# A nanobody against Corynebacterium arsenate reductase

The nanobody covered a surface of Corynebacterium arsenate reductase formed by an acidic helix, the loop that follows it, and a neighbouring pair of strands joined by a turn. All structures and binding effects described here came from computation, and none was measured.

Target sequence: MSTIYHNPQCSTSRNALAIMRERGEEPEVIKYLDTPPSKETLAELIDAAGLTVHEAIRTREQQYKDLGLSKDTPDDELLEAMVTHPRLIQRPIVVTDKGVRIPRPMDLINEIL

Starting nanobody: EVQLLESGGGLVQAGDSLRLSCAASGRTSSIQNMGWFRQAPGKEREFVAAISGKGGRTYYADSVKGRFTISRDNAKNTVYLQMNSLKPEDTAIYYCAAATRVVLGRPGEEDAYDYWGQGTQVTVSS

In silico complex, binder last:
Amino acid sequence: MSTIYHNPQCSTSRNALAIMRERGEEPEVIKYLDTPPSKETLAELIDAAGLTVHEAIRTREQQYKDLGLSKDTPDDELLEAMVTHPRLIQRPIVVTDKGVRIPRPMDLINEIL
Amino acid sequence: EVQLLESGGGLVQAGDSLRLSCAASGRTSSIQNMGWFRQAPGKEREFVAAISGKGGRTYYADSVKGRFTISRDNAKNTVYLQMNSLKPEDTAIYYCAAATRVVLGRPGEEDAYDYWGQGTQVTVSS
């Protein structure tokens, strides 16, 4: 059983989904911009990916600047910002039985397929 | 295959502390979560605490929050359960468990864990 938190307009996200299907996965596709994860779910995904919360934020987004977010912002506040402003969430998030990755670079996906 | 060996159990008085250890061996790189469960006489085995393998996020049963702390030493492939302010109700066999598959949303569910230690007895007298 596998899942991808997907943005169809993101080439990295499309590439990850294609790789999963090529490997015989039929992932549940979650369009996180429409259906963001809960704060608790997002925290678990980032933890399982081996990242800090800040490492999972798209820092170049205007919303990151507008909200005054920084590397020093507490994790709880960052997570709250990400679930209420899901454009902030780095994508894709790929989930398989073997683990969770945000595959940037894409080769990281091979660790969990 | 993963092998788990618990240690550190014993007989203590209420209010005392104990530290349990669980050493993992074998295919330890496949471990996604490690946890502690306990089983008192005549009761079902229940969740105590868990820790994730990569990020180290911790989870606790309500009955032990604030008194028990789970931690990990990745260099030693060892998980610890620091048990403070022990109560007679904490008397149980404590089992170490490991999950080799992702347990997102299920860190306290017994069937998420596929490898188990033999258990170590903790007895708390009043």

Numbering runs sequentially along each chain rather than by an antibody scheme. Each step applied substitutions to the template, meaning the best design so far, and was judged against it.

## 1. K54G

The binder's Lys54, in CDR2, lay against target Ala49 and Gly50, close to the like charge of target Arg101. With glycine there, the design ranked far worse, and no reliable binding geometry emerged. Losing the lysine's packing may have outweighed any relief from repulsion.

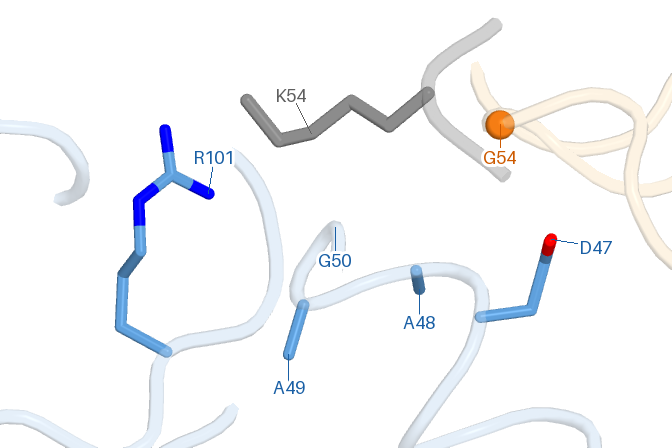
K54G near target Ala49, Gly50 and Arg101, with the old side chain gray, the new one orange and the target's residues blue. Each close-up shows one of several predicted models, with close polar atoms joined by dashes; only those that persist from model to model count as bonds in the text.

## 2. R57K

Arg57 in CDR2 rested on target Asp47 and hydrogen-bonded to it through the backbone. Lysine made binding far less likely, by the model, and left the nanobody's placement uncertain. Positive charge alone was apparently no substitute for arginine's broad guanidinium group.

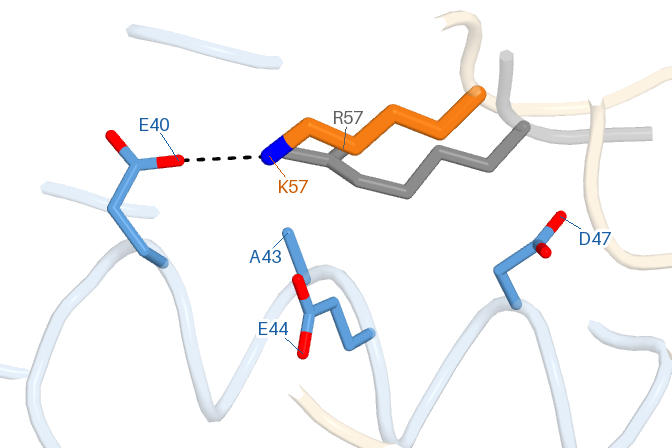
R57K near target Glu40, Ala43, Glu44 and Asp47.

## 3. A112V

Ala112 in CDR3 had no consistent contact with the target. The valine variant was a much poorer predicted binder and could not be positioned reliably. Direct contacts did not explain this.

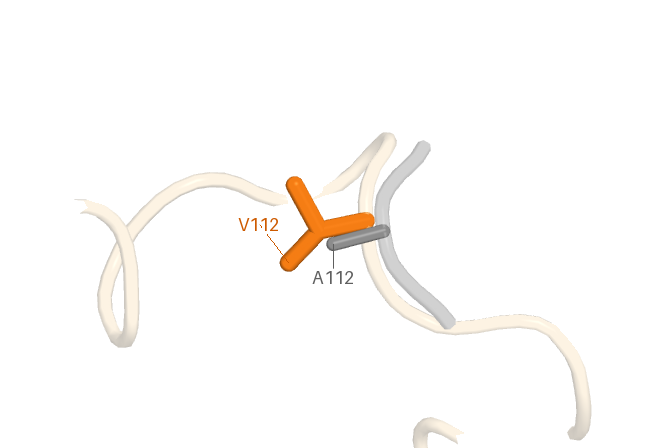
A112V, with no target residue close enough to draw.

## 4. K54G, G55R and T100I

In CDR2, Lys54 sat against target Ala49 and Gly50, and Gly55 shared a backbone-to-backbone hydrogen bond with Asp47. In CDR3, Thr100 grazed target Asp97. Together, the substitutions were predicted to strengthen binding, and this design became the template.

Arg55 kept the backbone bond, added another to Asp47 and lay along target Gly50, Leu51 and Thr52. Gly54 and Ile100 made only glancing contacts, while the binder's Tyr59 gained a hydrogen bond to Glu44. Arg55 plausibly replaced the packing that Lys54 had supplied, though its contribution was not isolated.

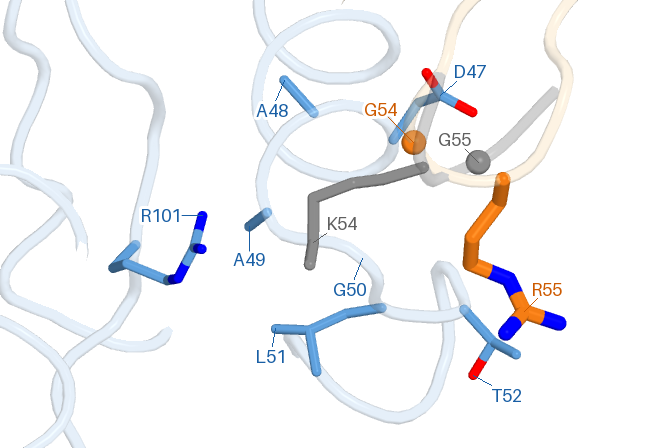
G55R and K54G near target Asp47, Gly50, Leu51, Thr52 and Arg101.

## 5. S52R, I100Y and G105A

The binder's Ser52 hydrogen-bonded to target Asp47, Ile100 brushed Asp97, and the Gly105 backbone bonded to Glu44. The combination ranked far worse and gave no dependable arrangement of the complex. Each replacement was larger, so crowding was possible, but no single one could be blamed.

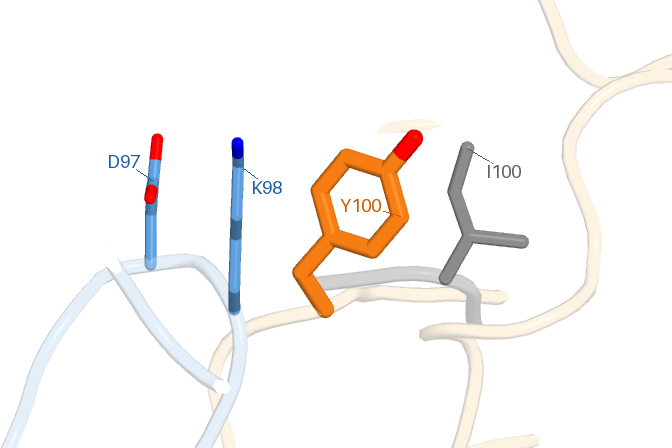
I100Y near target Asp97 and Lys98.

## 6. V102L, G105N and P107H

In CDR3, Val102 contacted target Gly99 and paired backbones with Asp97. The Gly105 backbone bonded to target Glu44, which Pro107 grazed. Changing all three was predicted to destabilize the complex greatly.

Asn105 kept the Glu44 bond and added one to Thr41, and His107 bonded to Glu44. Leu102 reached target Val100 but lost both of valine's contacts. Losing the backbone pairing may have cost more than the new bonds returned.

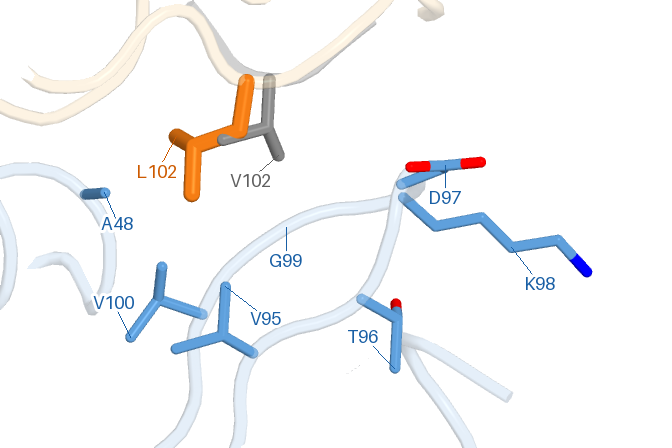
V102L near target Val95, Asp97, Gly99 and Val100.

## 7. V102F

The binder's Val102, next to target Gly99 and backbone-bonded to Asp97, was now changed alone. Phenylalanine gave a better predicted binder and was carried forward.

It preserved both contacts and extended to target Ala48, Val95 and Val100. The binder's Leu104 also reached Thr41, although Tyr59 lost its bond to Glu44. The ring probably filled a hydrophobic patch between helix and strands without disturbing the backbone pairing.

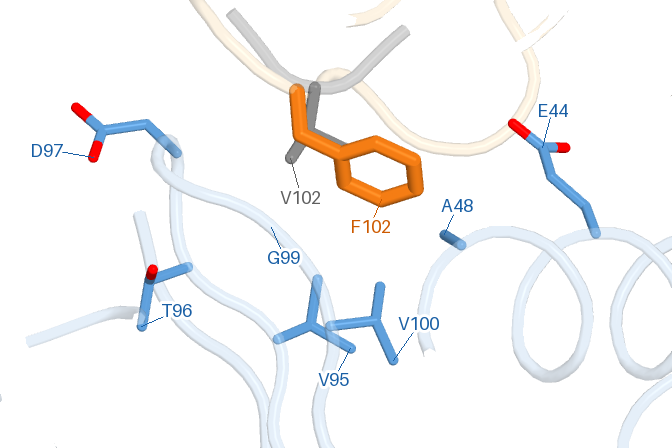
V102F near target Ala48, Val95, Asp97, Gly99 and Val100.

## 8. G54K, R55G and F102V

These substitutions restored three starting residues. The binder's Gly54 skimmed target Asp47 and Ala48, Arg55 held Asp47 and the following loop, and Phe102 covered the hydrophobic patch. The result was far less likely to bind, by the model, with no well-defined placement. Only Ile100 still distinguished it from the start, so that substitution seemed insufficient alone.

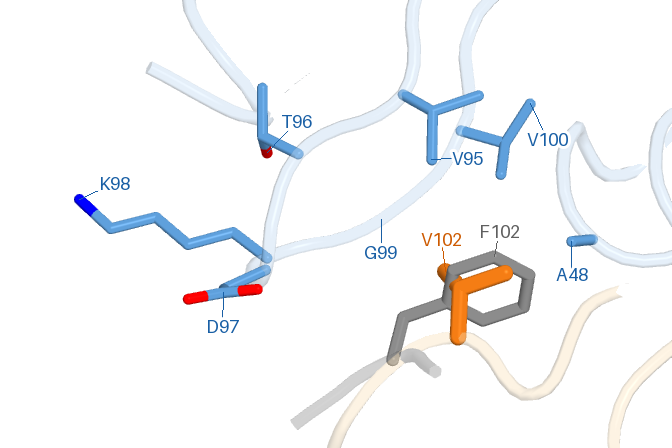
F102V near target Ala48, Val95, Gly99 and Val100.

## 9. R57W

The binder's Arg57 lay across target Ala43 and Asp47, with a backbone bond to the latter. Tryptophan was predicted to weaken binding sharply. It kept the packing but lost the bond, and Leu104 lost contact with target Thr41. Given the lysine result, this acidic helix seemed to need arginine's shape and charge together.

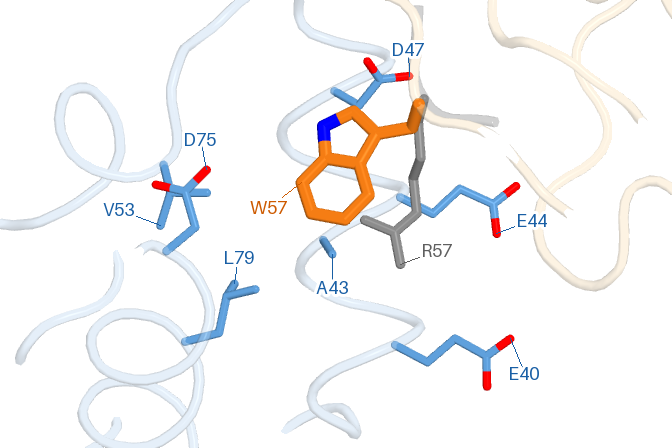
R57W near target Glu40, Ala43, Glu44 and Asp47.

## 10. G53S

Gly53 in CDR2 made no regular contact with the target. Serine ranked about the same and was not kept. It also stayed clear of the target, suggesting that the loop had room for a small side chain.

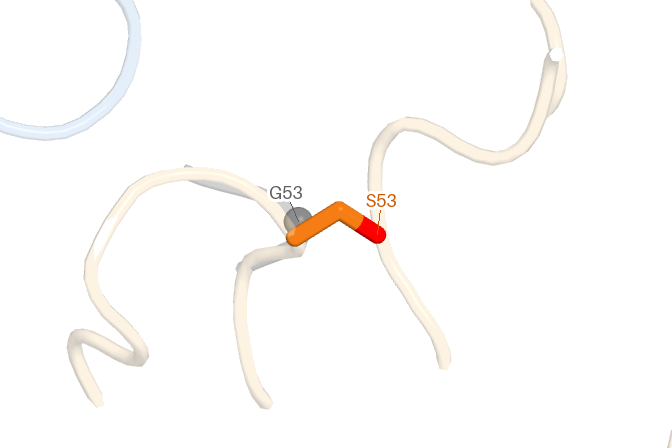
G53S, with no target residue near enough to show.

## 11. D111E

Asp111 in CDR3 lay outside the interface. Glutamate left predicted binding essentially unchanged, and the template stood. The longer side chain carried the same charge and found no partner, which probably explained the indifference.

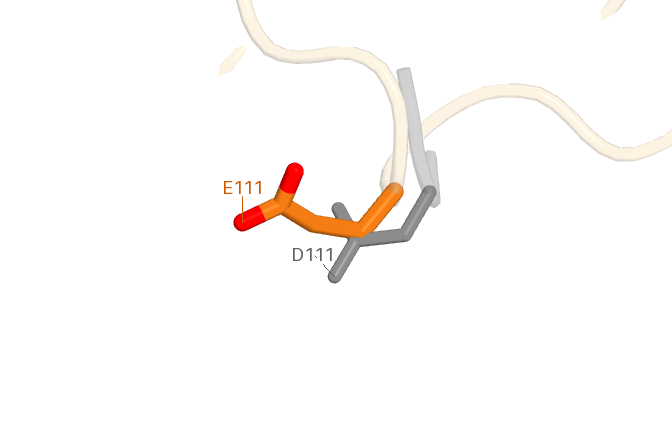
D111E, with no target residue within drawing range.

## 12. A112V

The binder's Ala112, still without a steady target contact, was again replaced by valine. This time the substitution was predicted to stabilize the complex, and it entered the template.

Val112 made no lasting contact either, but Phe102 now also pressed against target Asp97. An indirect effect on CDR3 shape was possible, though the contacts did not settle it. The contrast with step 3 suggested that the effect depended on the rest of the binder.

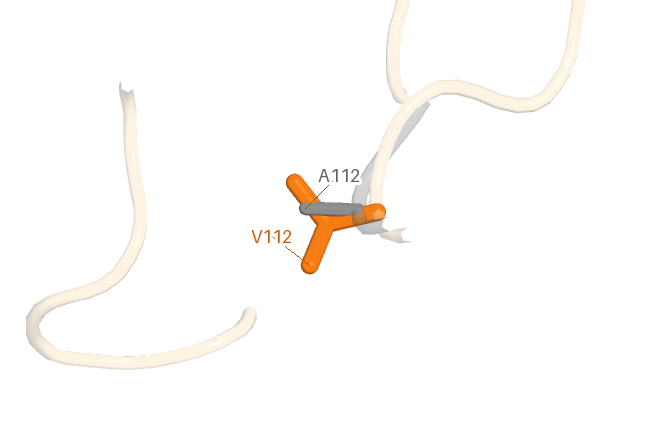
A112V, with no target residue nearby to draw.

## 13. G105N

The binder's Gly105 bonded through its backbone to target Glu44. Asparagine ranked level with the template and was not adopted. It retained that bond and added one to Thr41, which may merely have replaced bonds to water. This made G105N a less likely sole cause of the drop in step 6, although the template had since changed.

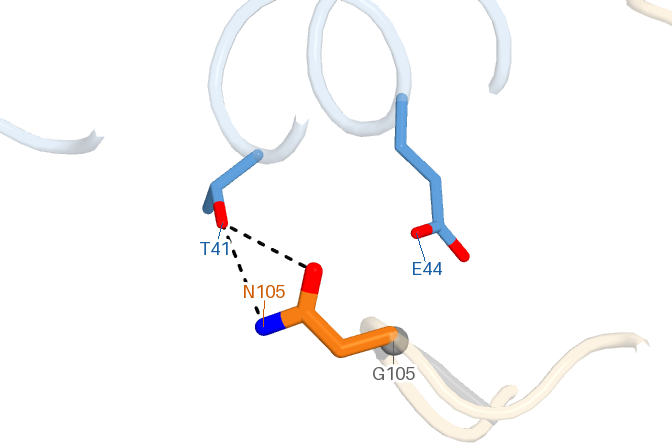
G105N near target Thr41 and Glu44.

## 14. S52R, G56H and R57N

In CDR2, Ser52, Gly56 and Arg57 all hydrogen-bonded to target Asp47. By now Arg57 also formed a salt bridge with Glu40. Replacing the three produced a far poorer predicted binder.

Arg52 gained a salt bridge with target Glu44, but His56 and Asn57 merely contacted Asp47. All three original bonds vanished, along with the Glu40 bridge and the backbone-to-backbone bond from Arg55. One new ion pair apparently could not compensate for that network.

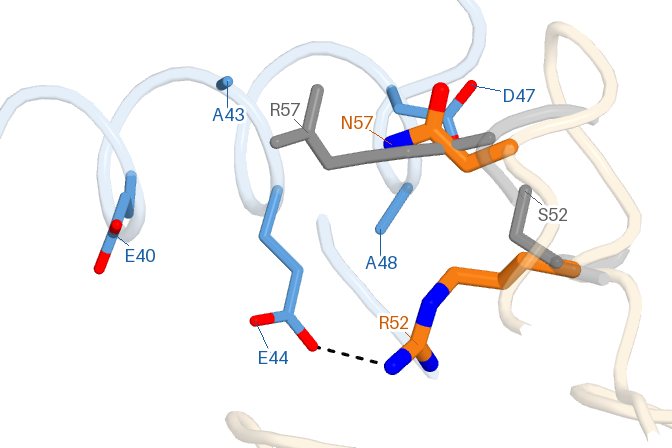
R57N and S52R near target Glu40, Glu44 and Asp47.

## 15. R55M

The binder's Arg55 bonded to target Asp47 through its backbone and lay along Gly50, Leu51 and Thr52. Methionine was about as likely to bind, by the model, so arginine stayed. Met55 kept both bonds and similar packing, trading Thr52 for Asp47. Length and backbone position therefore seemed more important here than charge.

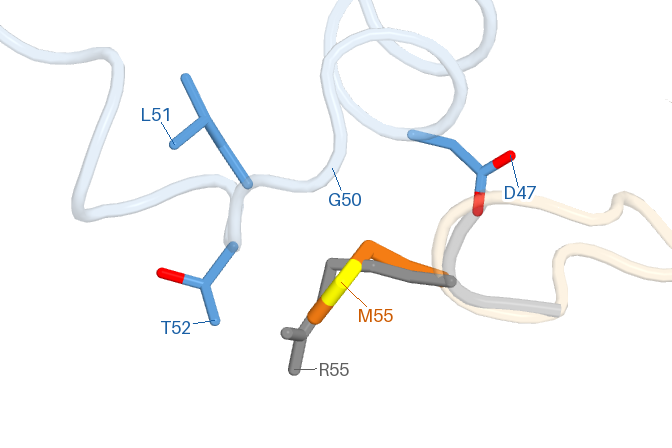
R55M near target Asp47, Gly50, Leu51 and Thr52.

## 16. G54H, R55N and Y59N

In CDR2, Gly54 grazed target Asp47 and Ala48, Arg55 bonded to Asp47 and covered the adjoining loop, and Tyr59 brushed Glu44. The triple variant ranked worse and was set aside.

His54 met target Ala48, and Asn59 lightly touched Glu40. Asn55 bonded to the Leu51 backbone, but lost the backbone-to-backbone bond with Asp47 and packed only against Gly50. Its shorter reach may have contributed, though the substitutions were not separated.

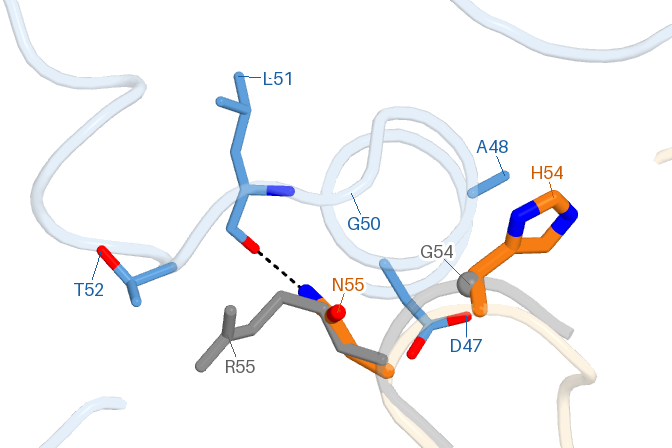
R55N and G54H near target Asp47, Ala48, Gly50 and Leu51.

## The resulting design

The best design was the template from step 12, carrying K54G, G55R, T100I, V102F and A112V. It ranked far better than the start, and its interface was predicted with confidence.

Final nanobody: EVQLLESGGGLVQAGDSLRLSCAASGRTSSIQNMGWFRQAPGKEREFVAAISGGRGRTYYADSVKGRFTISRDNAKNTVYLQMNSLKPEDTAIYYCAAAIRFVLGRPGEEDVYDYWGQGTQVTVSS

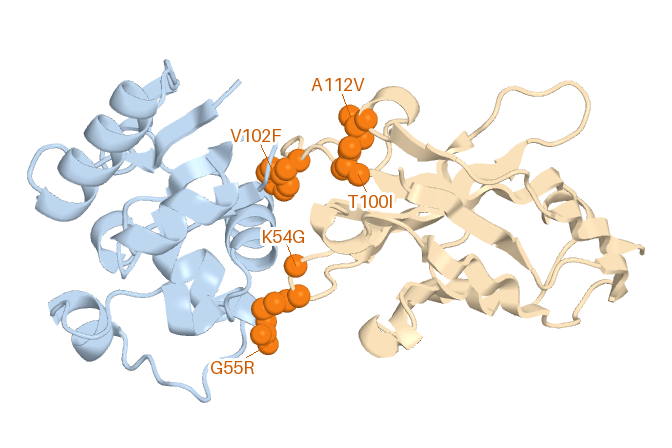
The whole final complex, with the target pale blue, the binder pale orange and the side chains that differ from the start as orange spheres.

## What the target wants from a binder

The predictions favored a CDR2 that surrounded target Asp47 with hydrogen bonds from Ser52 and the backbones of residues 55, 56 and 57. Position 57 called for arginine, which reached target Glu40. Position 55 suited a long side chain, arginine or methionine, along the target's Gly50 loop; Gly54 was favorable only in combination.

In CDR3, the predictions favored phenylalanine at 102, against target Ala48, Val95 and Val100, with its backbone bonded to Asp97. Leu104 and the Gly105 backbone held the helix around Glu44, while the binder's Gln32 in CDR1 bonded to the target's Lys98 backbone. Val112 helped only on the later template.

The changes to avoid, by the model, were replacing Arg57 and giving up backbone bonds to target Asp47 or Asp97. Extra polar contacts elsewhere did not make up for those losses.